# Design review of a minibinder against plasmid stabilization protein

The target was a plasmid stabilization protein from Streptomycetaceae.

Target sequence: MKFRIEFTEQAGRLRDYLPPDDRRSLLSLVNKIATDPYGPDTHLAYTNDDLTRSSWSDSATVKYIVVPAWNVIYVVEADIYDAARGFNID

Starting binder sequence: SDEEDKALVKSTKEHVKLMKRIIALAAKSGDTDILKNMRGEFDVYIDELAEEVKTSSKENSKEFKKLKDQAIGLKKLVIKILAELAAAQ

All structures and binding outcomes described here were predicted by computation, and none came from an assay.

## Round 1: I22M+E41N

In the starting design, which served as the first baseline, binder Ile22 on helix 1 lay against target Leu51 and Ile65. Binder Glu41 on helix 2 formed a salt bridge with target Arg4 and touched Trp70. Following I22M+E41N, the complex was predicted to be less stable, and both mutations were dropped.

The variant could not be placed reliably on the target. Asparagine cannot keep the salt bridge, and methionine is more flexible than isoleucine, but neither change could be blamed alone.

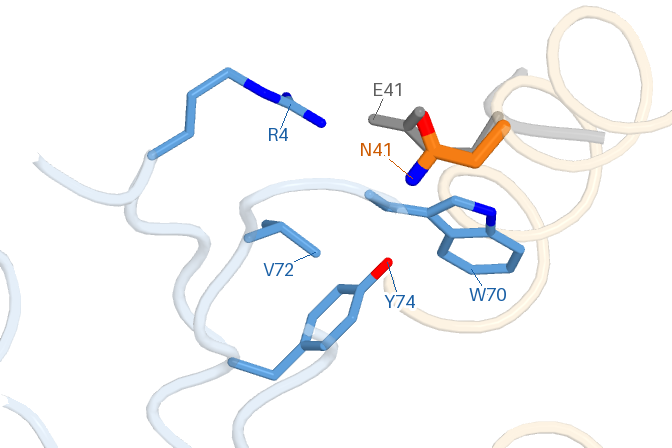
E41N is shown near target Arg4 and Trp70, with the old side chain in gray, the new one in orange and target residues in blue. Only one of the repeated predictions is pictured each time, with dashes for its possible hydrogen bonds; the text counts only contacts that most of the models share.

## Round 2: N37I

Binder Asn37 on helix 2 touched target Glu6 and Tyr74 and hydrogen-bonded to the tyrosine. N37I, when placed in the baseline, shifted predicted binding very unfavorably and was discarded.

No dependable bound structure emerged. Isoleucine's side chain cannot hydrogen-bond, and a branched hydrocarbon probably suited this partly polar spot poorly.

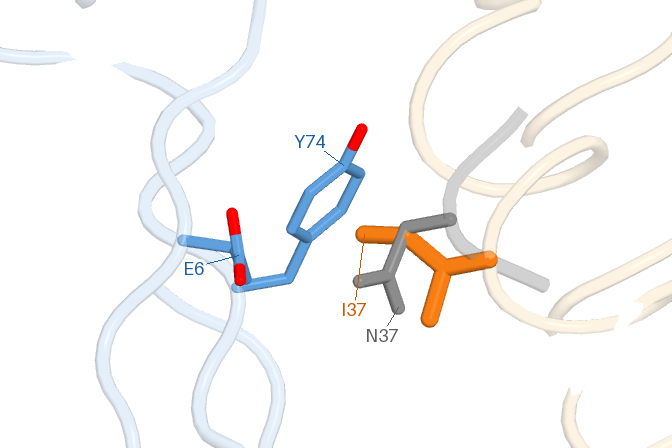
N37I is shown beside target Glu6 and Tyr74.

## Round 3: E14Y+S29Q

Binder Glu14 and Ser29, both on helix 1, had no consistent contact with the target. The prediction was that if E14Y+S29Q was made, the binder would bind better, and the pair entered the baseline.

The new Tyr14 rested on target Asp50 and Leu51 and hydrogen-bonded to the Asp50 backbone, while Gln29 bonded to the backbone of target Glu9 and Gln10. Binder Lys17 gained a salt bridge to Asp50 as Arg21 lost its own, and binder Lys17 and Leu18 took over from Ile22 against Leu51. Binder Asp33 lost its bond to the Glu9 backbone. The longer side chains plausibly anchored the helix at two distant points, although their contributions were not separated.

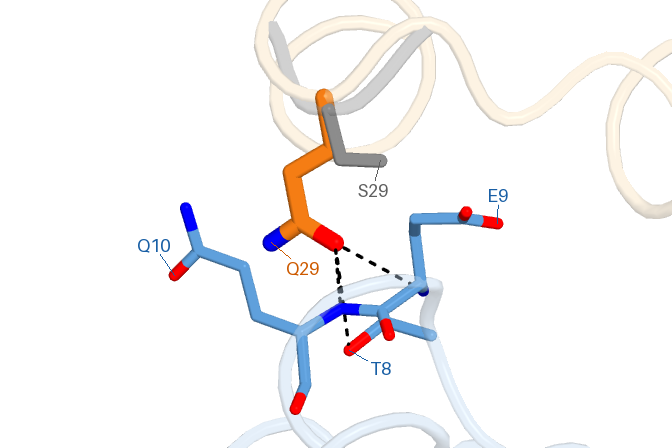
S29Q is shown with target Thr8, Glu9 and Gln10, with the old binder laid onto the new pose.

## Round 4: K17N+N37E

Binder Lys17 on helix 1 paired with target Asp50 and touched Leu51, while Asn37 on helix 2 now only grazed target Arg4 and Tyr74. K17N+N37E greatly weakened predicted binding, so the baseline stood.

The modelled complex was too uncertain to show new contacts. Removing the lysine's salt bridge and placing an acid near target Glu6 were both plausible causes.

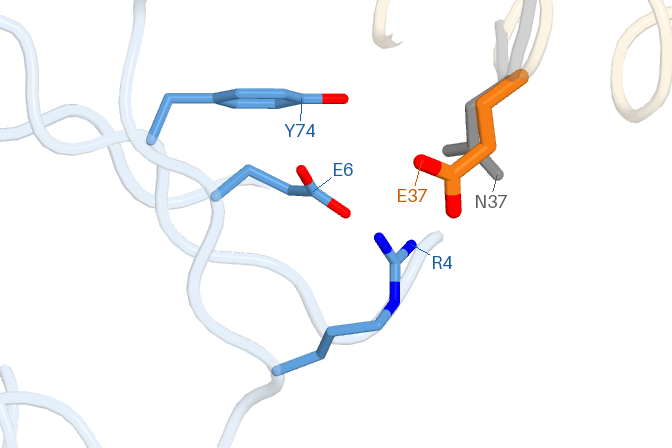
N37E is shown near target Arg4, Glu6 and Tyr74, with the variant laid onto the earlier design's pose.

## Round 5: Y45F

Binder Tyr45 on helix 2 sat against target Ala69. The mutation under evaluation was Y45F, and the result was predicted to be a far looser binder than the baseline. Tyrosine stayed.

The variant had no trustworthy placement on the target. Only a hydroxyl had been removed, and it had shown no hydrogen bond to the target, so the contacts did not explain a loss this large.

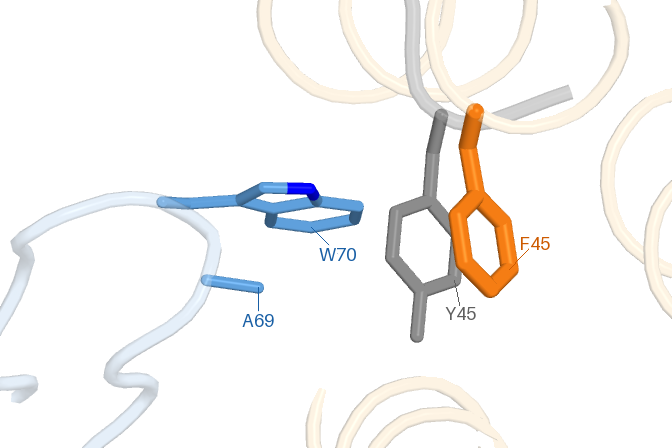
Y45F is shown next to target Ala69 and Trp70.

## Round 6: H15D

Binder His15 on helix 1 leaned on Pro68 and Ala69 in a target loop and hydrogen-bonded to the Ala69 backbone. Following H15D, the modelled complex was far more stable, and the mutation was carried forward.

Asp15 kept only a contact with Ala69, but binder Leu18 now reached target Ile65, and binder Met19 reached Val67. The aspartate formed no salt bridge with the target. The likelier benefit was that removing the bulky ring let helix 1 settle against this hydrophobic strand.

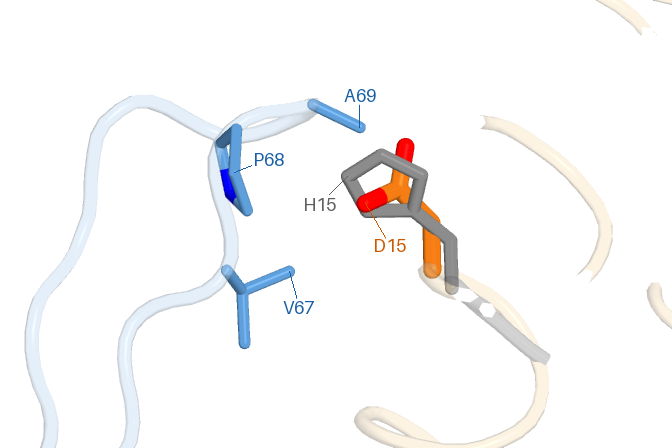
H15D is shown with target Val67, Pro68 and Ala69.

## Round 7: L18A

Binder Leu18 on helix 1 was nestled against target Leu51, Ile65 and Val67. Placed in the baseline, L18A shifted computed binding favorably and was kept.

Ala18 only brushed those residues and Val66, but its neighbors adjusted. Binder Tyr14 moved its hydrogen bond from the backbone of target Asp50 to that of Val66 and gained contact with Pro68. Binder Asp15 bonded to the Ala69 backbone. Leucine may have acted as a spacer, holding the helix too far out for these bonds to form.

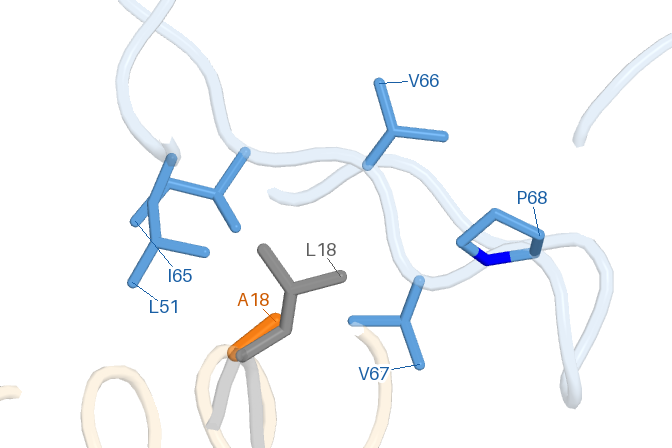
L18A is shown facing target Leu51, Ile65, Val66 and Val67.

## Round 8: I22F+Q70E

Binder Ile22 on helix 1 now contacted target Ile65 and Tyr74, whereas binder Gln70 on helix 3 made no lasting target contact. If I22F+Q70E was made, the binder was expected to bind worse, and neither mutation was retained.

Phe22 added contacts with target Thr8 and Val76, and Glu70 remained out of the interface. Binder Tyr14 and Gln29 lost their bonds to the target backbone, bonding instead to target Tyr38 and the Gln10 side chain. The larger ring may have displaced helix 1, though an effect of Q70E could not be excluded.

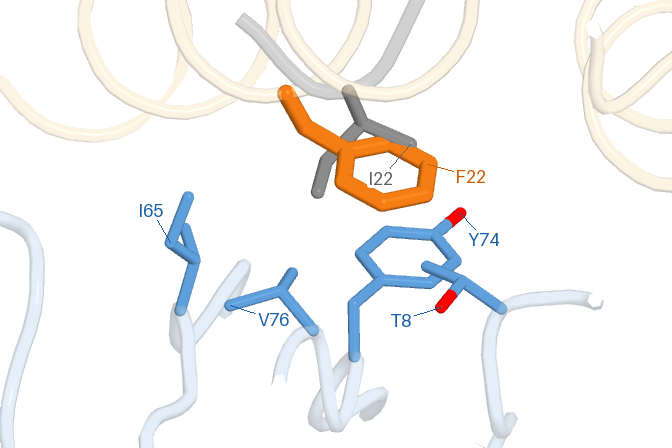
I22F is shown among target Thr8, Ile65, Tyr74 and Val76.

## Round 9: L25V

Binder Leu25 on helix 1 rested on target Val76. L25V left predicted binding essentially unchanged, and the baseline kept leucine.

The shorter valine made only glancing contact with target Thr8. Binder Arg21 gained a hydrogen bond to target Thr52, while binder Tyr45 left Ala69. Either these changes balanced or the Val76 contact was worth little.

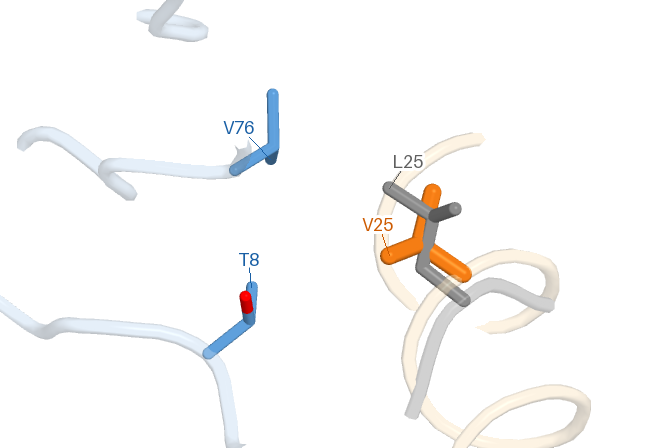
L25V is shown with target Thr8 and Val76.

## Round 10: Y45W

Binder Tyr45 on helix 2 lay against both Ala69 and Trp70 of the target. Y45W was the mutation evaluated, and it gave a binder predicted to be about as tight as the baseline. It was not adopted.

Trp45 retained only the Ala69 contact. Tyrosine and tryptophan both carry a polar group that phenylalanine lacks, which might matter here, but phenylalanine had been tried in an earlier baseline.

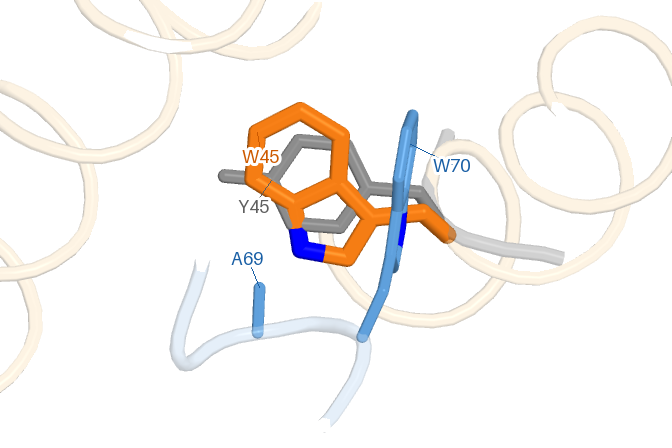
Y45W is shown beside target Ala69 and Trp70.

## Round 11: M19Y

Binder Met19 on helix 1 fitted against target Val67 and Trp70. Following M19Y, the complex was computed to be less stable, so methionine remained.

Tyr19 kept both contacts and added a hydrogen bond to Trp70, and binder Arg21 bonded to target Thr52. However, binder Asp15 and Tyr45 both lost hold of target Ala69. The rigid ring probably pushed that loop away where flexible methionine had accommodated it.

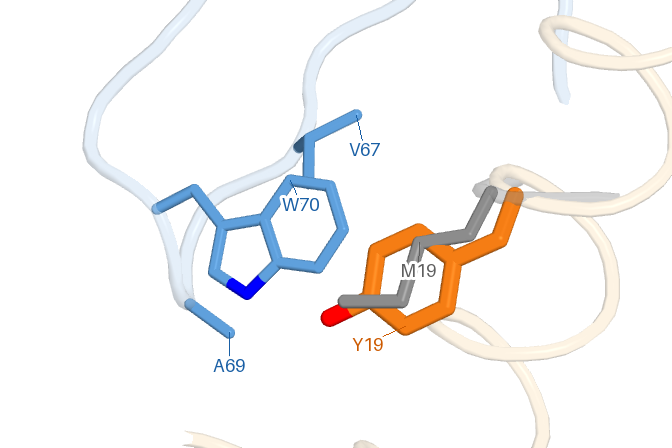
M19Y is shown with target Val67, Ala69 and Trp70.

## Round 12: Q29E

Binder Gln29 on helix 1 hydrogen-bonded to the backbone of target Glu9 and Gln10 and lay against the latter. Q29E, when placed in the baseline, left predicted binding about where it was, and glutamine was retained.

Glu29 made the same backbone bonds and touched both residues. Reach and a hydrogen-bond acceptor, which the two side chains share, seemed to matter more than charge.

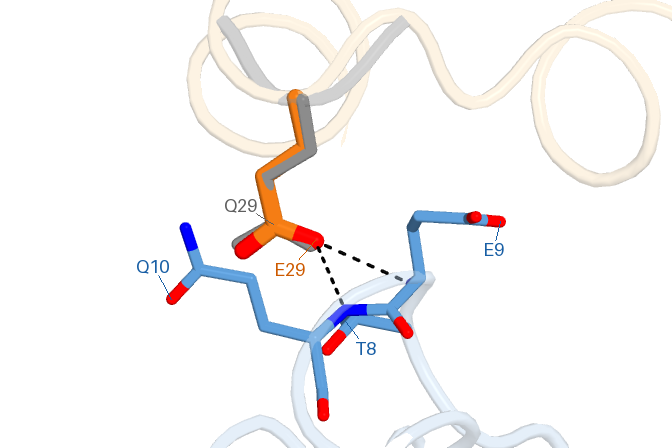
Q29E is shown near target Thr8, Glu9 and Gln10.

## Round 13: D15N

Binder Asp15 on helix 1 touched target Ala69 and bonded to its backbone. If D15N was made, the binder was expected to bind about equally well, so the baseline did not change.

Asn15 preserved both interactions, although binder Tyr45 lost contact with target Trp70. This supported the inference that aspartate's advantage over histidine lay in its compact size more than its charge.

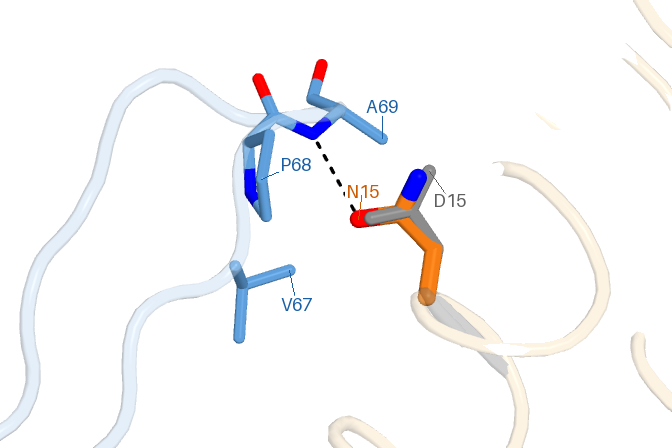
D15N is shown alongside target Val67, Pro68 and Ala69.

## Round 14: E41Y

Binder Glu41 on helix 2 still formed its salt bridge with target Arg4 and touched Trp70. E41Y left modelled binding practically unchanged and was not carried forward.

Tyr41 hydrogen-bonded to target Arg4 and Glu6 and lay against Trp70 and Val72, and binder Asn37 also bonded to Glu6. These gains apparently offset the loss of the salt bridge, of binder Asp15's bond to Ala69 and of binder Tyr45's contact with Trp70.

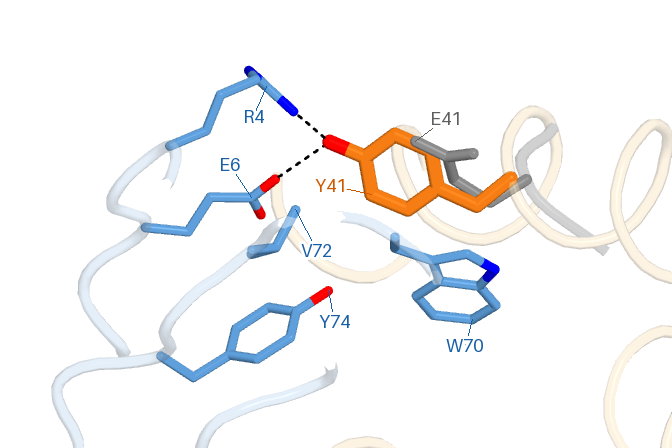
E41Y is shown among target Arg4, Glu6, Trp70 and Val72.

## Round 15: A18M

Binder Ala18 on helix 1 lightly touched target Leu51, Ile65, Val66 and Val67. Here it was A18M that was evaluated, and the resulting binder was predicted to be looser than the baseline. Alanine stayed.

Met18 made fuller contact with Leu51, Ile65 and Val66. Yet binder Tyr14 lost its Val66 bond and Pro68 contact, and Asp15 lost its Ala69 bond. These were exactly the interactions gained with L18A, which reinforced the idea that bulk here propped the helix away from the target.

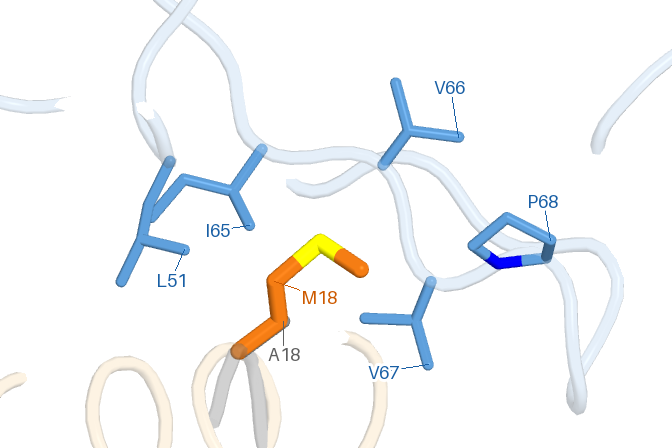
A18M is shown facing target Leu51, Ile65, Val66 and Pro68.

## Round 16: L25Y

Binder Leu25 on helix 1 had target Val76 as its partner. Following L25Y, the predicted complex was about equally stable, and leucine was kept.

Tyr25 touched the same valine. With smaller and larger replacements both tolerated, this position appeared to have room to spare.

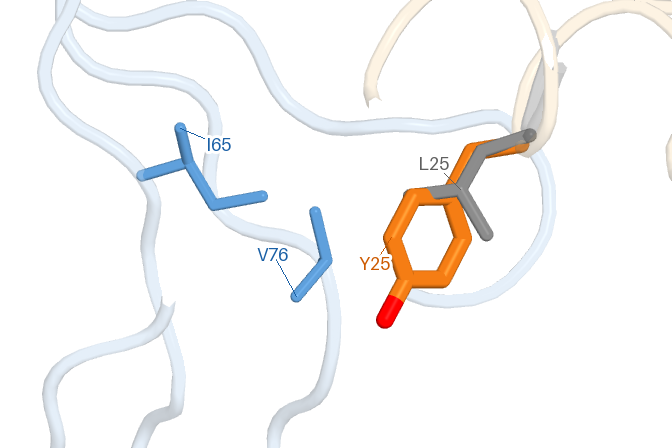
L25Y is shown with target Ile65 and Val76.

## The resulting design: E14Y+H15D+L18A+S29Q

The best design overall was the baseline set in round 7, which was predicted to bind far better than the start.

Final binder sequence: SDEEDKALVKSTKYDVKAMKRIIALAAKQGDTDILKNMRGEFDVYIDELAEEVKTSSKENSKEFKKLKDQAIGLKKLVIKILAELAAAQ

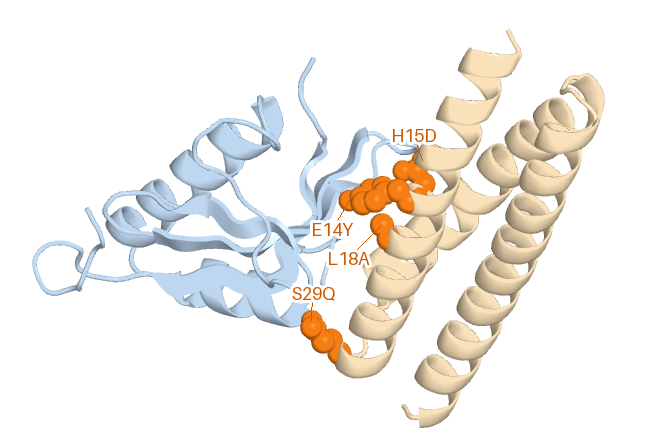
The whole final complex is shown with the target in pale blue, the binder in pale orange and the side chains that differ from the start as orange spheres.

## What the target wants from a binder

The predictions favored a helix 1 seated closely along the target's strand and loop from Ile65 to Trp70. That meant a compact polar residue, aspartate or asparagine, at binder position 15, alanine at 18 and flexible methionine at 19, with Ile22 covering target Ile65 and Tyr74. On either side, binder Tyr14 and a glutamine or glutamate at 29 hydrogen-bonded to the target backbone. Binder Lys17 and Arg21 supplied positive charges for target Asp50 and Asp49, respectively.

On helix 2, the favored design set binder Ile34 against target Thr8 and Tyr74, and gathered Met38, Glu41, Phe42 and Tyr45 around target Trp70. Binder position 41 also accepted tyrosine, and 45 accepted tryptophan. Position 25 on helix 1 tolerated a range of sizes.

The predictions argued against bulk at binder positions 15 and 18, tyrosine at 19, isoleucine at 37 and phenylalanine at 45. Replacing Lys17 or Ile22, or introducing Glu37 or Asn41, also looked risky, though only in paired mutations. Larger side chains on helix 1 that added contacts at the expense of their neighbors' bonds to the target backbone were repeatedly associated with weaker predicted binding.